# Substitutions in a minibinder against a bacterial DUF2750 domain-containing protein

Target, the DUF2750 domain-containing protein: MNPKQIEAVLKLSGHDRYRHFLKVVADKESAWGLYEDGWALAADDDGNPVFPLWPAKEYAALCAVGEWAGYEPSDIDVDELLEELLPSLMERGTRIGIFPSPSEKGVSPELDRFEQELRDELSQYE

Starting minibinder, 87 residues: SPPIYFNPPASGLGGYNPLLSVKSLEDAKKFIEDLADIYAKYVDPNGDPEAGEKYAKRAMELLEKAETPEELREAIKKAIEEYWASR

Predicted complex (target, then binder):
């Protein structure tokens, strides 16, 4: 991915970044988080934990600043995302945050809706 | 991939983006430096090594006018937008 493509995607609205995330993750069959002896979490304004996800390494890396300094991008394949991560988030009451940027929030859909939309997108590559 | 083990949520990241962790001038300066380093490493490793310095200089100029944490964050956001526009 070249710098101009990365920069163009980062300028998209949260909704358009969310749609972009679904398309890329379904195509590449992996998503990215930040990891350093455990997965990075954010908190929302009410203190609820939020798991951040990105469609590519470069986007996750750009967010490894501030209190996430020192984290490194780490991939999660789609099967692990659907079969292991999402069930764990549901059990813990942890929300998902899709495609935050250094200066913009991610989109935080309900987990079952996110799973539905991702599975729908994956079906296009069969 | 790594085992499912979660670190405590970052205390300064209300609302899922790193910019919200900036609450002081010291936070802002470190944010600017770290972002420039990461951009050079991950986004444009073959690009102009002075581009990050130009971005950092412009961000520092904008920070001179900022008096509140919100103004610090807006200054950084403006610097990022100018940097993207210049690329």
């Amino acid at each position: 991915m070249n710098p101009k493509q990365i920069e163009a995607v980062l300028k998209l609205s949260g909704h358009d970044r969310y749609r972009h995330f679904l398309k890329v993750v379904a195509d590449k069959e992996s998503a990215w988080g930040l990891y350093e002896d455990g997965w990075a979490l954010a908190a929302d304004d009410d203190g609820n934990p939020v798991f951040p996800l990105w469609p590519a390494k470069e986007y996750a890396a750009l967010c490894a600043v501030g209190e996430w300094a020192g984290y490194e991008p780490s991939d999660i394949d789609v099967d692990e995302l659907l079969e292991e991560l999402l069930p764990s988030l549901m059990e813990r009451g942890t929300r998902i945050g899709i495609f935050p940027s250094p200066s913009e929030k991610g989109v935080s859909p309900e987990l079952d809706r996110f799973e539905q939309e991702l599975r729908d997108e994956l079906s296009q590559y069969e | 991939s790594p085992p499912i083990y979660f670190n405590p949520p970052a205390s300064g990241l209300g609302g899922y983006n790193p910019l919200l962790s900036v609450k002081s001038l010291e936070d802002a300066k470190k944010f600017i430096e770290d972002l420039a380093d990461i951009y050079a490493k991950y986004v444009d490793p073959n690009g102009d090594p002075e581009a990050g310095e130009k971005y950092a200089k412009r961000a520092m100029e904008l920070l001179e006018k900022a008096e509140t944490p919100e103004e610090l964050r807006e200054a950084i956001k403006k610097a990022i937008e100018e940097y993207w526009a210049s690329r």

The site spanned several target loops and helices. The binder's long N-terminal loop paired with the backbone of target Trp39, Leu41 and Ala43, and set binder Phe6 among target Leu41, Phe51, Leu85 and Leu89. Binder Pro18 and Leu19 met the target loop around Pro102. The binder's first helix lay along target Ala61, Leu62 and Val65, while its third reached target Glu7, Leu10 and Glu104.

Every structure and effect reported here came from a computed model of the interface, not from measurement. Each variant was built on and compared with the incumbent, the best design up to that point.

## 1. W84L

The predicted interaction with the target benefited from W84L, and the variant became the incumbent. In the binder's third helix, Trp84 had rested against target Glu7 and Leu10. Leucine kept Glu7 and exchanged Leu10 for target Lys11, which also hydrogen-bonded to its backbone. The smaller side chain may have let the helix settle differently, though this did not show that small size was required.

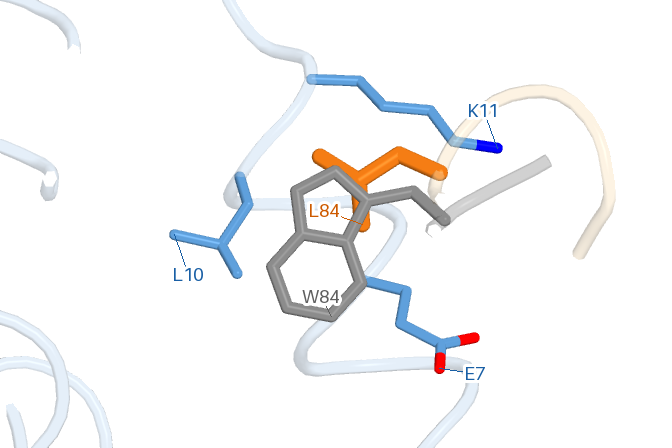
W84L beside target Glu7, Leu10 and Lys11, with the old side chain in gray, the new one in orange and target residues in blue. Each close-up shows one of several predicted models, with close polar atoms joined by dashes; the text counts only contacts that most of the models share.

## 2. K77L/A85V

K77L/A85V rendered the binder far less potent in the prediction. Binder Lys77 had formed a salt bridge with target Glu104 and leaned on Ser103, whereas leucine only grazed Ser103. Binder position 85 stayed marginal. The lost charge pair was a plausible cause, but the two third-helix substitutions were not separated.

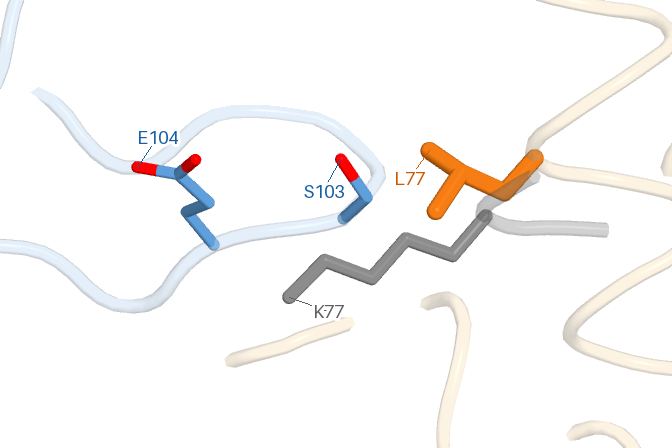
K77L with target Ser103 and Glu104.

## 3. I80F

I80F weakened modelled binding. Ile80, in the binder's third helix, had only skimmed target Pro102 and Ser103. Phenylalanine made fuller contact with Pro102, but binder Asn17 lost its contact with target Ser103, suggesting that the larger ring disturbed the neighboring fit.

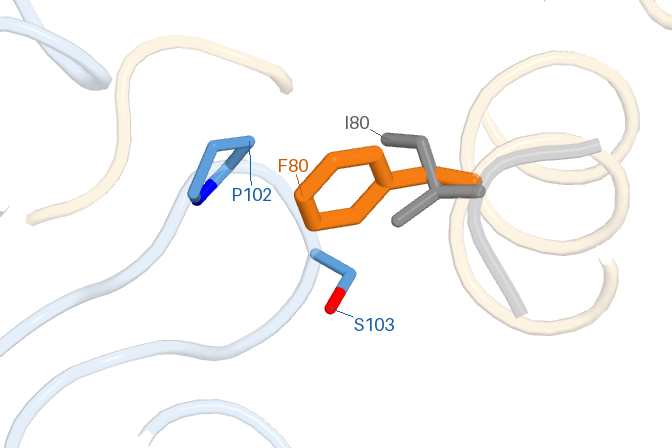
I80F with target Pro102 and Ser103.

## 4. N7Y/L84Q

The computed interaction suffered greatly with N7Y/L84Q, and the binder could not be placed reliably. Binder Asn7 had hydrogen-bonded to target Tyr71 and the backbone of Glu36, Gly38 and Trp39, an arrangement that suits a compact amide. Tyrosine may not have fitted there, and glutamine put a polar group in place of binder Leu84. Neither explanation could be checked against new contacts.

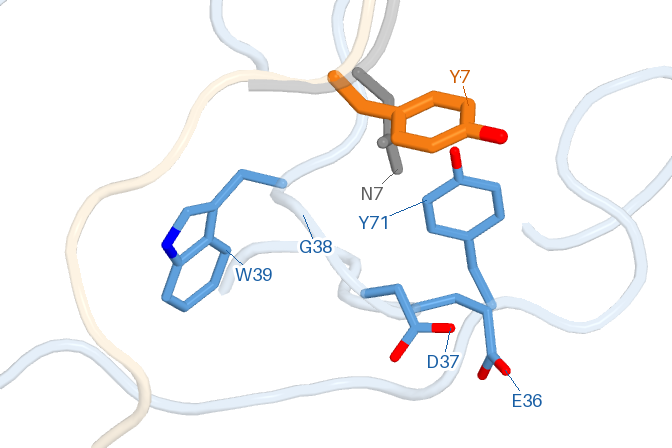
N7Y with target Glu36, Asp37, Gly38, Trp39 and Tyr71.

## 5. F6I/N7D

F6I/N7D made the binder less potent in the model. Binder Ile6 kept most of phenylalanine's hydrophobic partners, though not target Trp39. Binder Asp7 lost the asparagine's hydrogen bonds, and nearby backbone pairing with target Trp39 and Leu41 also went. Aspartate's side chain cannot donate a hydrogen bond as the amide can, which may have loosened the loop, although its effect was not isolated.

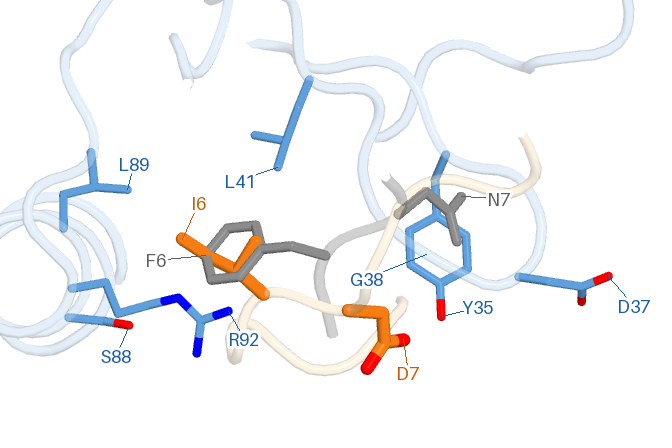
F6I/N7D with target Tyr35, Asp37, Gly38, Leu41, Ser88, Leu89 and Arg92.

## 6. L13Y/Y42F

L13Y/Y42F left predicted binding essentially unchanged, and the incumbent stayed. Binder loop position 13 only brushed target Ala43 with either side chain. In the first helix, Phe42 kept target Ala61 but lost Lys57. The hydroxyl of binder Tyr42 therefore seemed dispensable in this background.

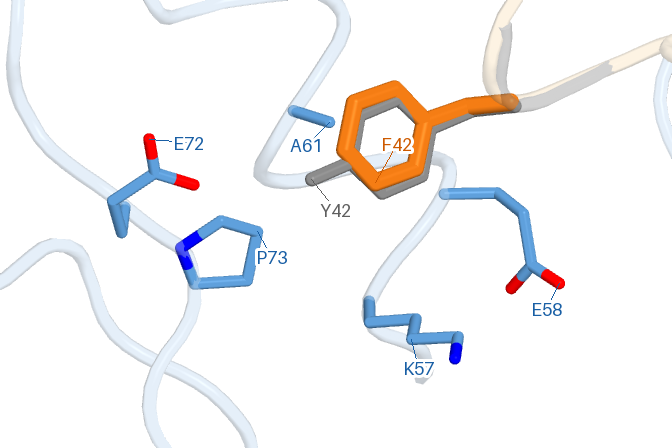
Y42F with target Lys57, Glu58, Ala61, Glu72 and Pro73.

## 7. Y16R/S21N/R87Y

The modelled interaction suffered badly with Y16R/S21N/R87Y, all in binder loops. Tyr16 had lain against target Ala42, Asp44, Val50, Lys105 and Gly106. Arginine retained Asp44 but brought a positive charge close to Lys105. Binder Asn21 lost serine's hydrogen bond to the target Glu67 backbone, and binder Tyr87 gave up a salt bridge with target Glu7. Any of these changes could have contributed.

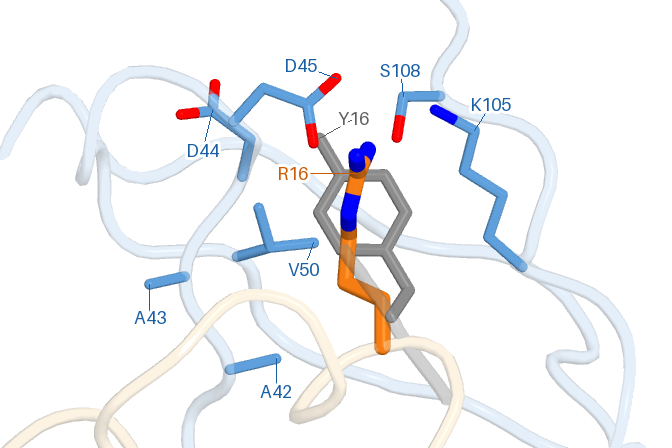
Y16R with target Ala42, Asp44, Val50, Lys105 and their neighbors.

## 8. P3Y/N17F

P3Y/N17F rendered the binder more potent in the prediction, and both substitutions joined W84L in the incumbent. Binder Pro3 had hardly reached the target. Tyrosine lay against target Trp39, Ile76, Glu80 and Glu84 and hydrogen-bonded to Glu80. Further along the binder loop, Phe17 covered target Ser103, Glu104 and Lys105, where asparagine had covered Pro102 through Glu104. The newly occupied patch around target Trp39 offered a likely explanation, but either ring could have helped.

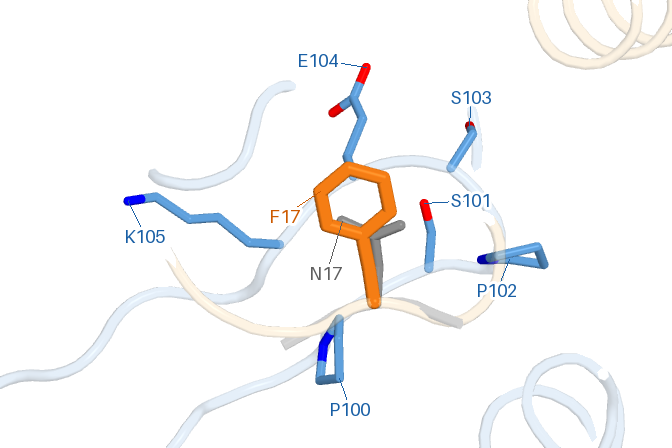
N17F with the target stretch from Pro100 to Lys105.

## 9. Y3F/Y39L/L84F

Y3F/Y39L/L84F strengthened computed binding and was carried forward whole. Binder Phe3 gave up the hydrogen bond to target Glu80, but added contact with target Leu85 and a backbone hydrogen bond to Ser88. Binder Leu39 largely withdrew from target Glu7 and Leu62, which tyrosine had engaged. Binder Phe84 left target Leu10 and Lys11 to sit against target Pro3, Ile6, Glu7 and Leu62. Its ring may have used room vacated by binder Tyr39, so the substitutions possibly worked together.

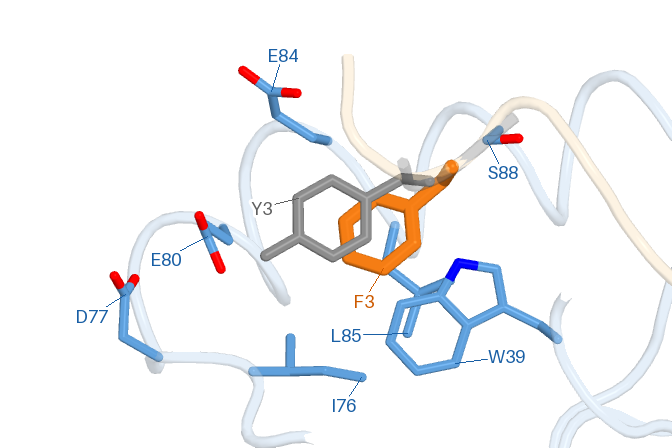
Y3F with target Trp39, Ile76, Asp77, Glu80, Glu84, Leu85 and Ser88.

## 10. L19A

The predicted interaction suffered severely with L19A. Alanine preserved this binder loop residue's backbone hydrogen bond with target Pro102, but lost leucine's packing against Pro102 and Ser103. Contacts gained elsewhere did not compensate. As a lone substitution, it implied that the nonpolar bulk of Leu19 mattered in its own right.

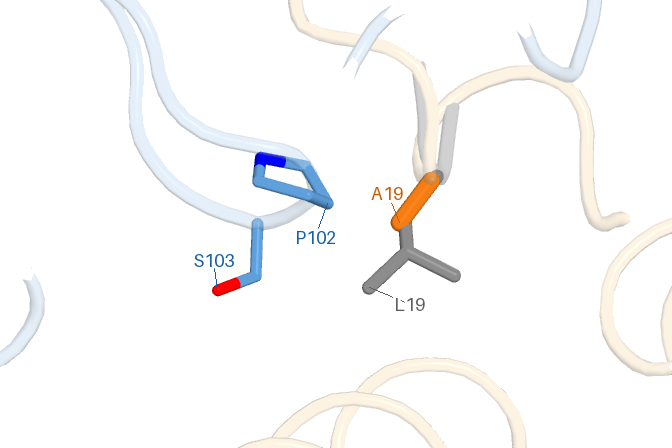
L19A with target Pro102 and Ser103.

## 11. A10V/L35V

A10V/L35V lowered the binder's expected potency. Binder Val10 kept alanine's backbone pairing with target Leu41 and Ala43 and its contacts with Glu67 and Trp68. In the first helix, Val35 held target Val65 but lost Leu62. Binder Gly15 and Ser21 also lost hydrogen bonds, hinting at a shifted loop, but the contacts did not single out either substitution.

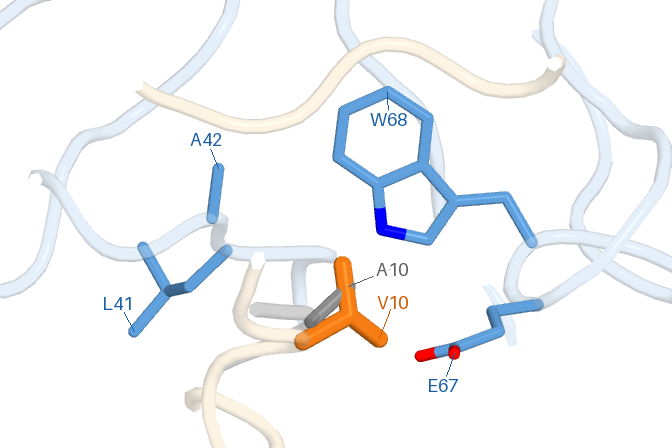
A10V with target Leu41, Ala42, Glu67 and Trp68.

## 12. L35I

L35I left modelled binding about the same and was not adopted. Like valine, isoleucine retained target Val65 and lost Leu62. That contact thus appeared expendable, and its loss alone was unlikely to explain the preceding variant.

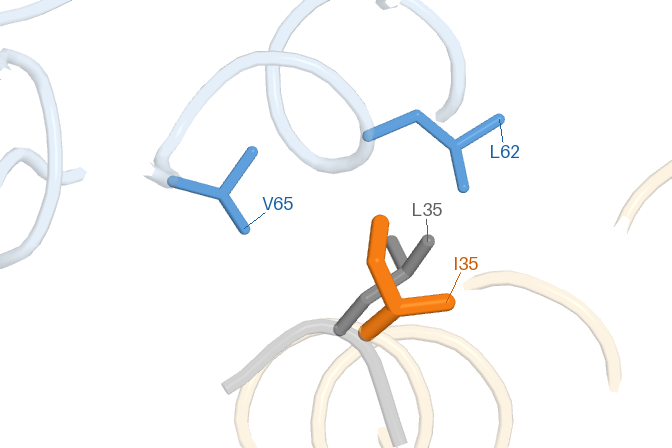
L35I with target Leu62 and Val65.

## 13. F3A/Y5H/K77R

The computed interaction suffered with F3A/Y5H/K77R. Binder Ala3 made no lasting contact with the patch around target Trp39 and Ile76 that phenylalanine had covered. Binder His5 kept its backbone pairing and added contacts with target Asp37 and Gly38, while binder Arg77 loosened from target Ser103. Removal of the Phe3 ring was the most conspicuous change, though it was not tested alone.

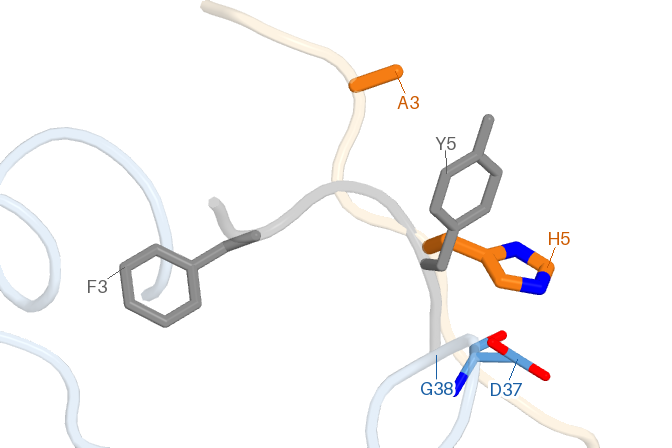
F3A/Y5H with target Asp37 and Gly38, the old binder superposed on the new pose.

## 14. F31K

F31K rendered the binder far less potent in the model. Phe31, in the binder's first helix, had covered target Val65 and Gly66, and lysine kept only Gly66. The binder loop also lost contacts with target Ala43 and Asp45. A flexible, charged side chain was probably a poor replacement for a flat ring over the nonpolar valine.

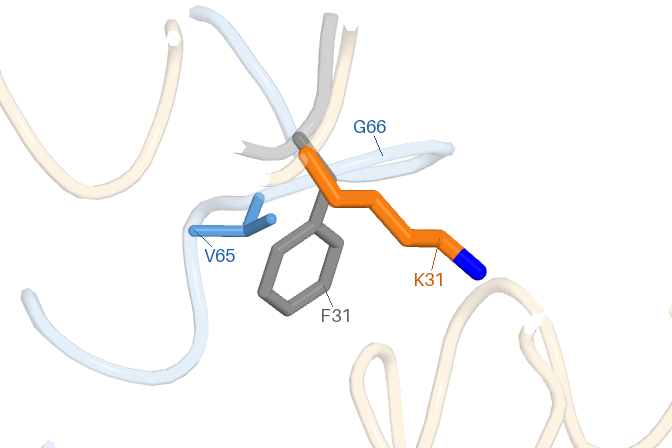
F31K with target Val65 and Gly66.

## 15. P2F/I4F/D34E

P2F/I4F/D34E weakened predicted binding. Binder Phe2 traded a backbone hydrogen bond to target Trp39 for packing against Trp39 and Glu80, and binder Phe4 merely kept a backbone bond to target Arg92. Binder Glu34 engaged target Val65, Gly66 and Ala69 more closely than aspartate had. Binder Phe3 lost its bond to target Ser88, but these mixed changes did not clearly explain the decline.

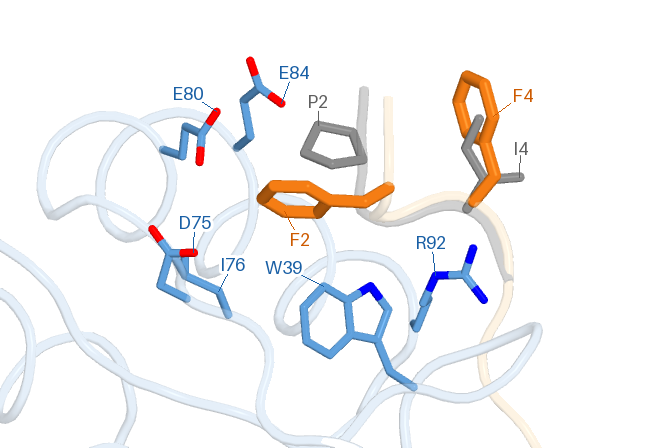
P2F/I4F with target Trp39, Asp75, Ile76, Glu80, Glu84 and Arg92.

## 16. F3I/Y42L

The modelled interaction suffered heavily with F3I/Y42L. Like alanine, isoleucine at binder position 3 found no stable contact, suggesting that hydrophobicity without a ring was insufficient. Binder Leu42 moved to target Glu58 and Leu62, abandoning tyrosine's contacts with Lys57, Ala61 and Pro73 and its hydrogen bond to Glu72. The cost could not be divided between the two lost rings.

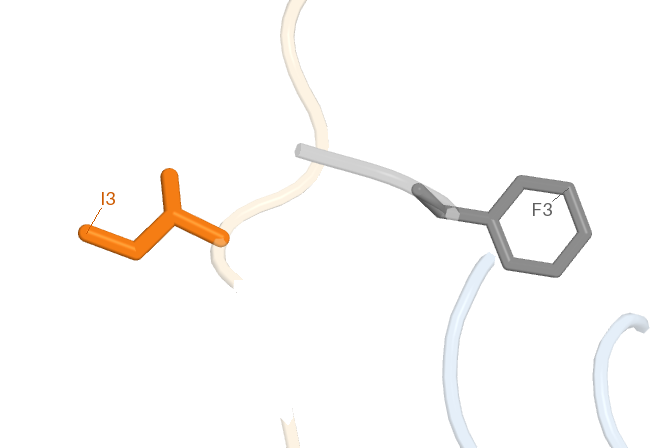
F3I with the old binder superposed on the new pose and no target residue near enough to draw.

## 17. I38L

I38L reduced the binder's predicted potency. Ile38, in the binder's first helix, had touched target Ala61 and Leu62, whereas leucine reached only Leu62. Binder Leu19 and Phe31 also lost contacts with target Pro102 and Gly66, respectively. Because the two side chains are isomers, branching rather than size probably determined the fit.

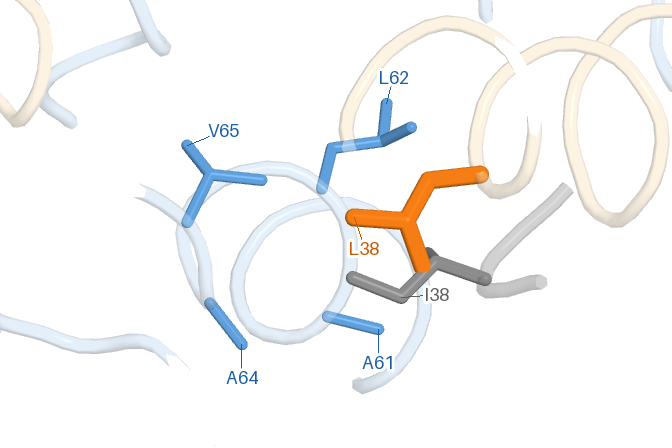
I38L with target Ala61, Leu62, Ala64 and Val65.

## The final design and what the target favored

The best design was variant 9, which carried P3F/N17F/Y39L/W84F relative to the start. It was predicted to bind far better than the starting design, and its interface was modelled with confidence.

Final sequence: SPFIYFNPPASGLGGYFPLLSVKSLEDAKKFIEDLADILAKYVDPNGDPEAGEKYAKRAMELLEKAETPEELREAIKKAIEEYFASR

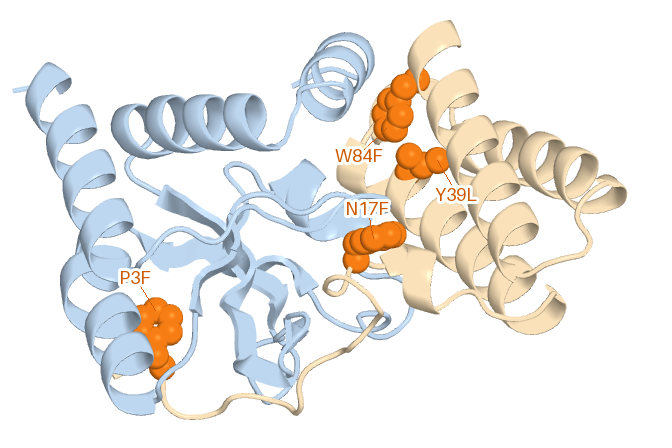
The final complex, with the target in pale blue, the binder in pale orange and side chains that differ from the start as orange spheres.

The predictions favored an extended binder loop paired with the backbone of target Trp39, Leu41 and Ala43. Along that loop they favored an aromatic ring at position 3 beside target Trp39 and Ile76, Phe6 against target Leu41 and Phe51, and the hydrogen-bonding amide of Asn7. Binder Tyr16 and Phe17 supplied further rings, although the evidence for all these side chains came from combined substitutions.

Single substitutions gave the clearest support for nonpolar side chains of a particular shape: binder Leu19 against target Pro102, binder Phe31 over target Val65, and binder Ile38 against target Ala61 and Leu62. The predictions also favored binder Phe84 in company with Leu39, and tolerated either tyrosine or phenylalanine at position 42 and either leucine or isoleucine at 35.

They disfavored trimming binder Leu19 to alanine, placing lysine at 31, changing the branching at 38 and putting phenylalanine at 80. Variants that removed the ring at 3, 16 or 42, or replaced Asn7 or Lys77, also fared worse, always alongside other changes. Added rings and added contacts did not reliably improve predicted binding, which seemed to depend on matching each patch while preserving the loop's hydrogen bonds.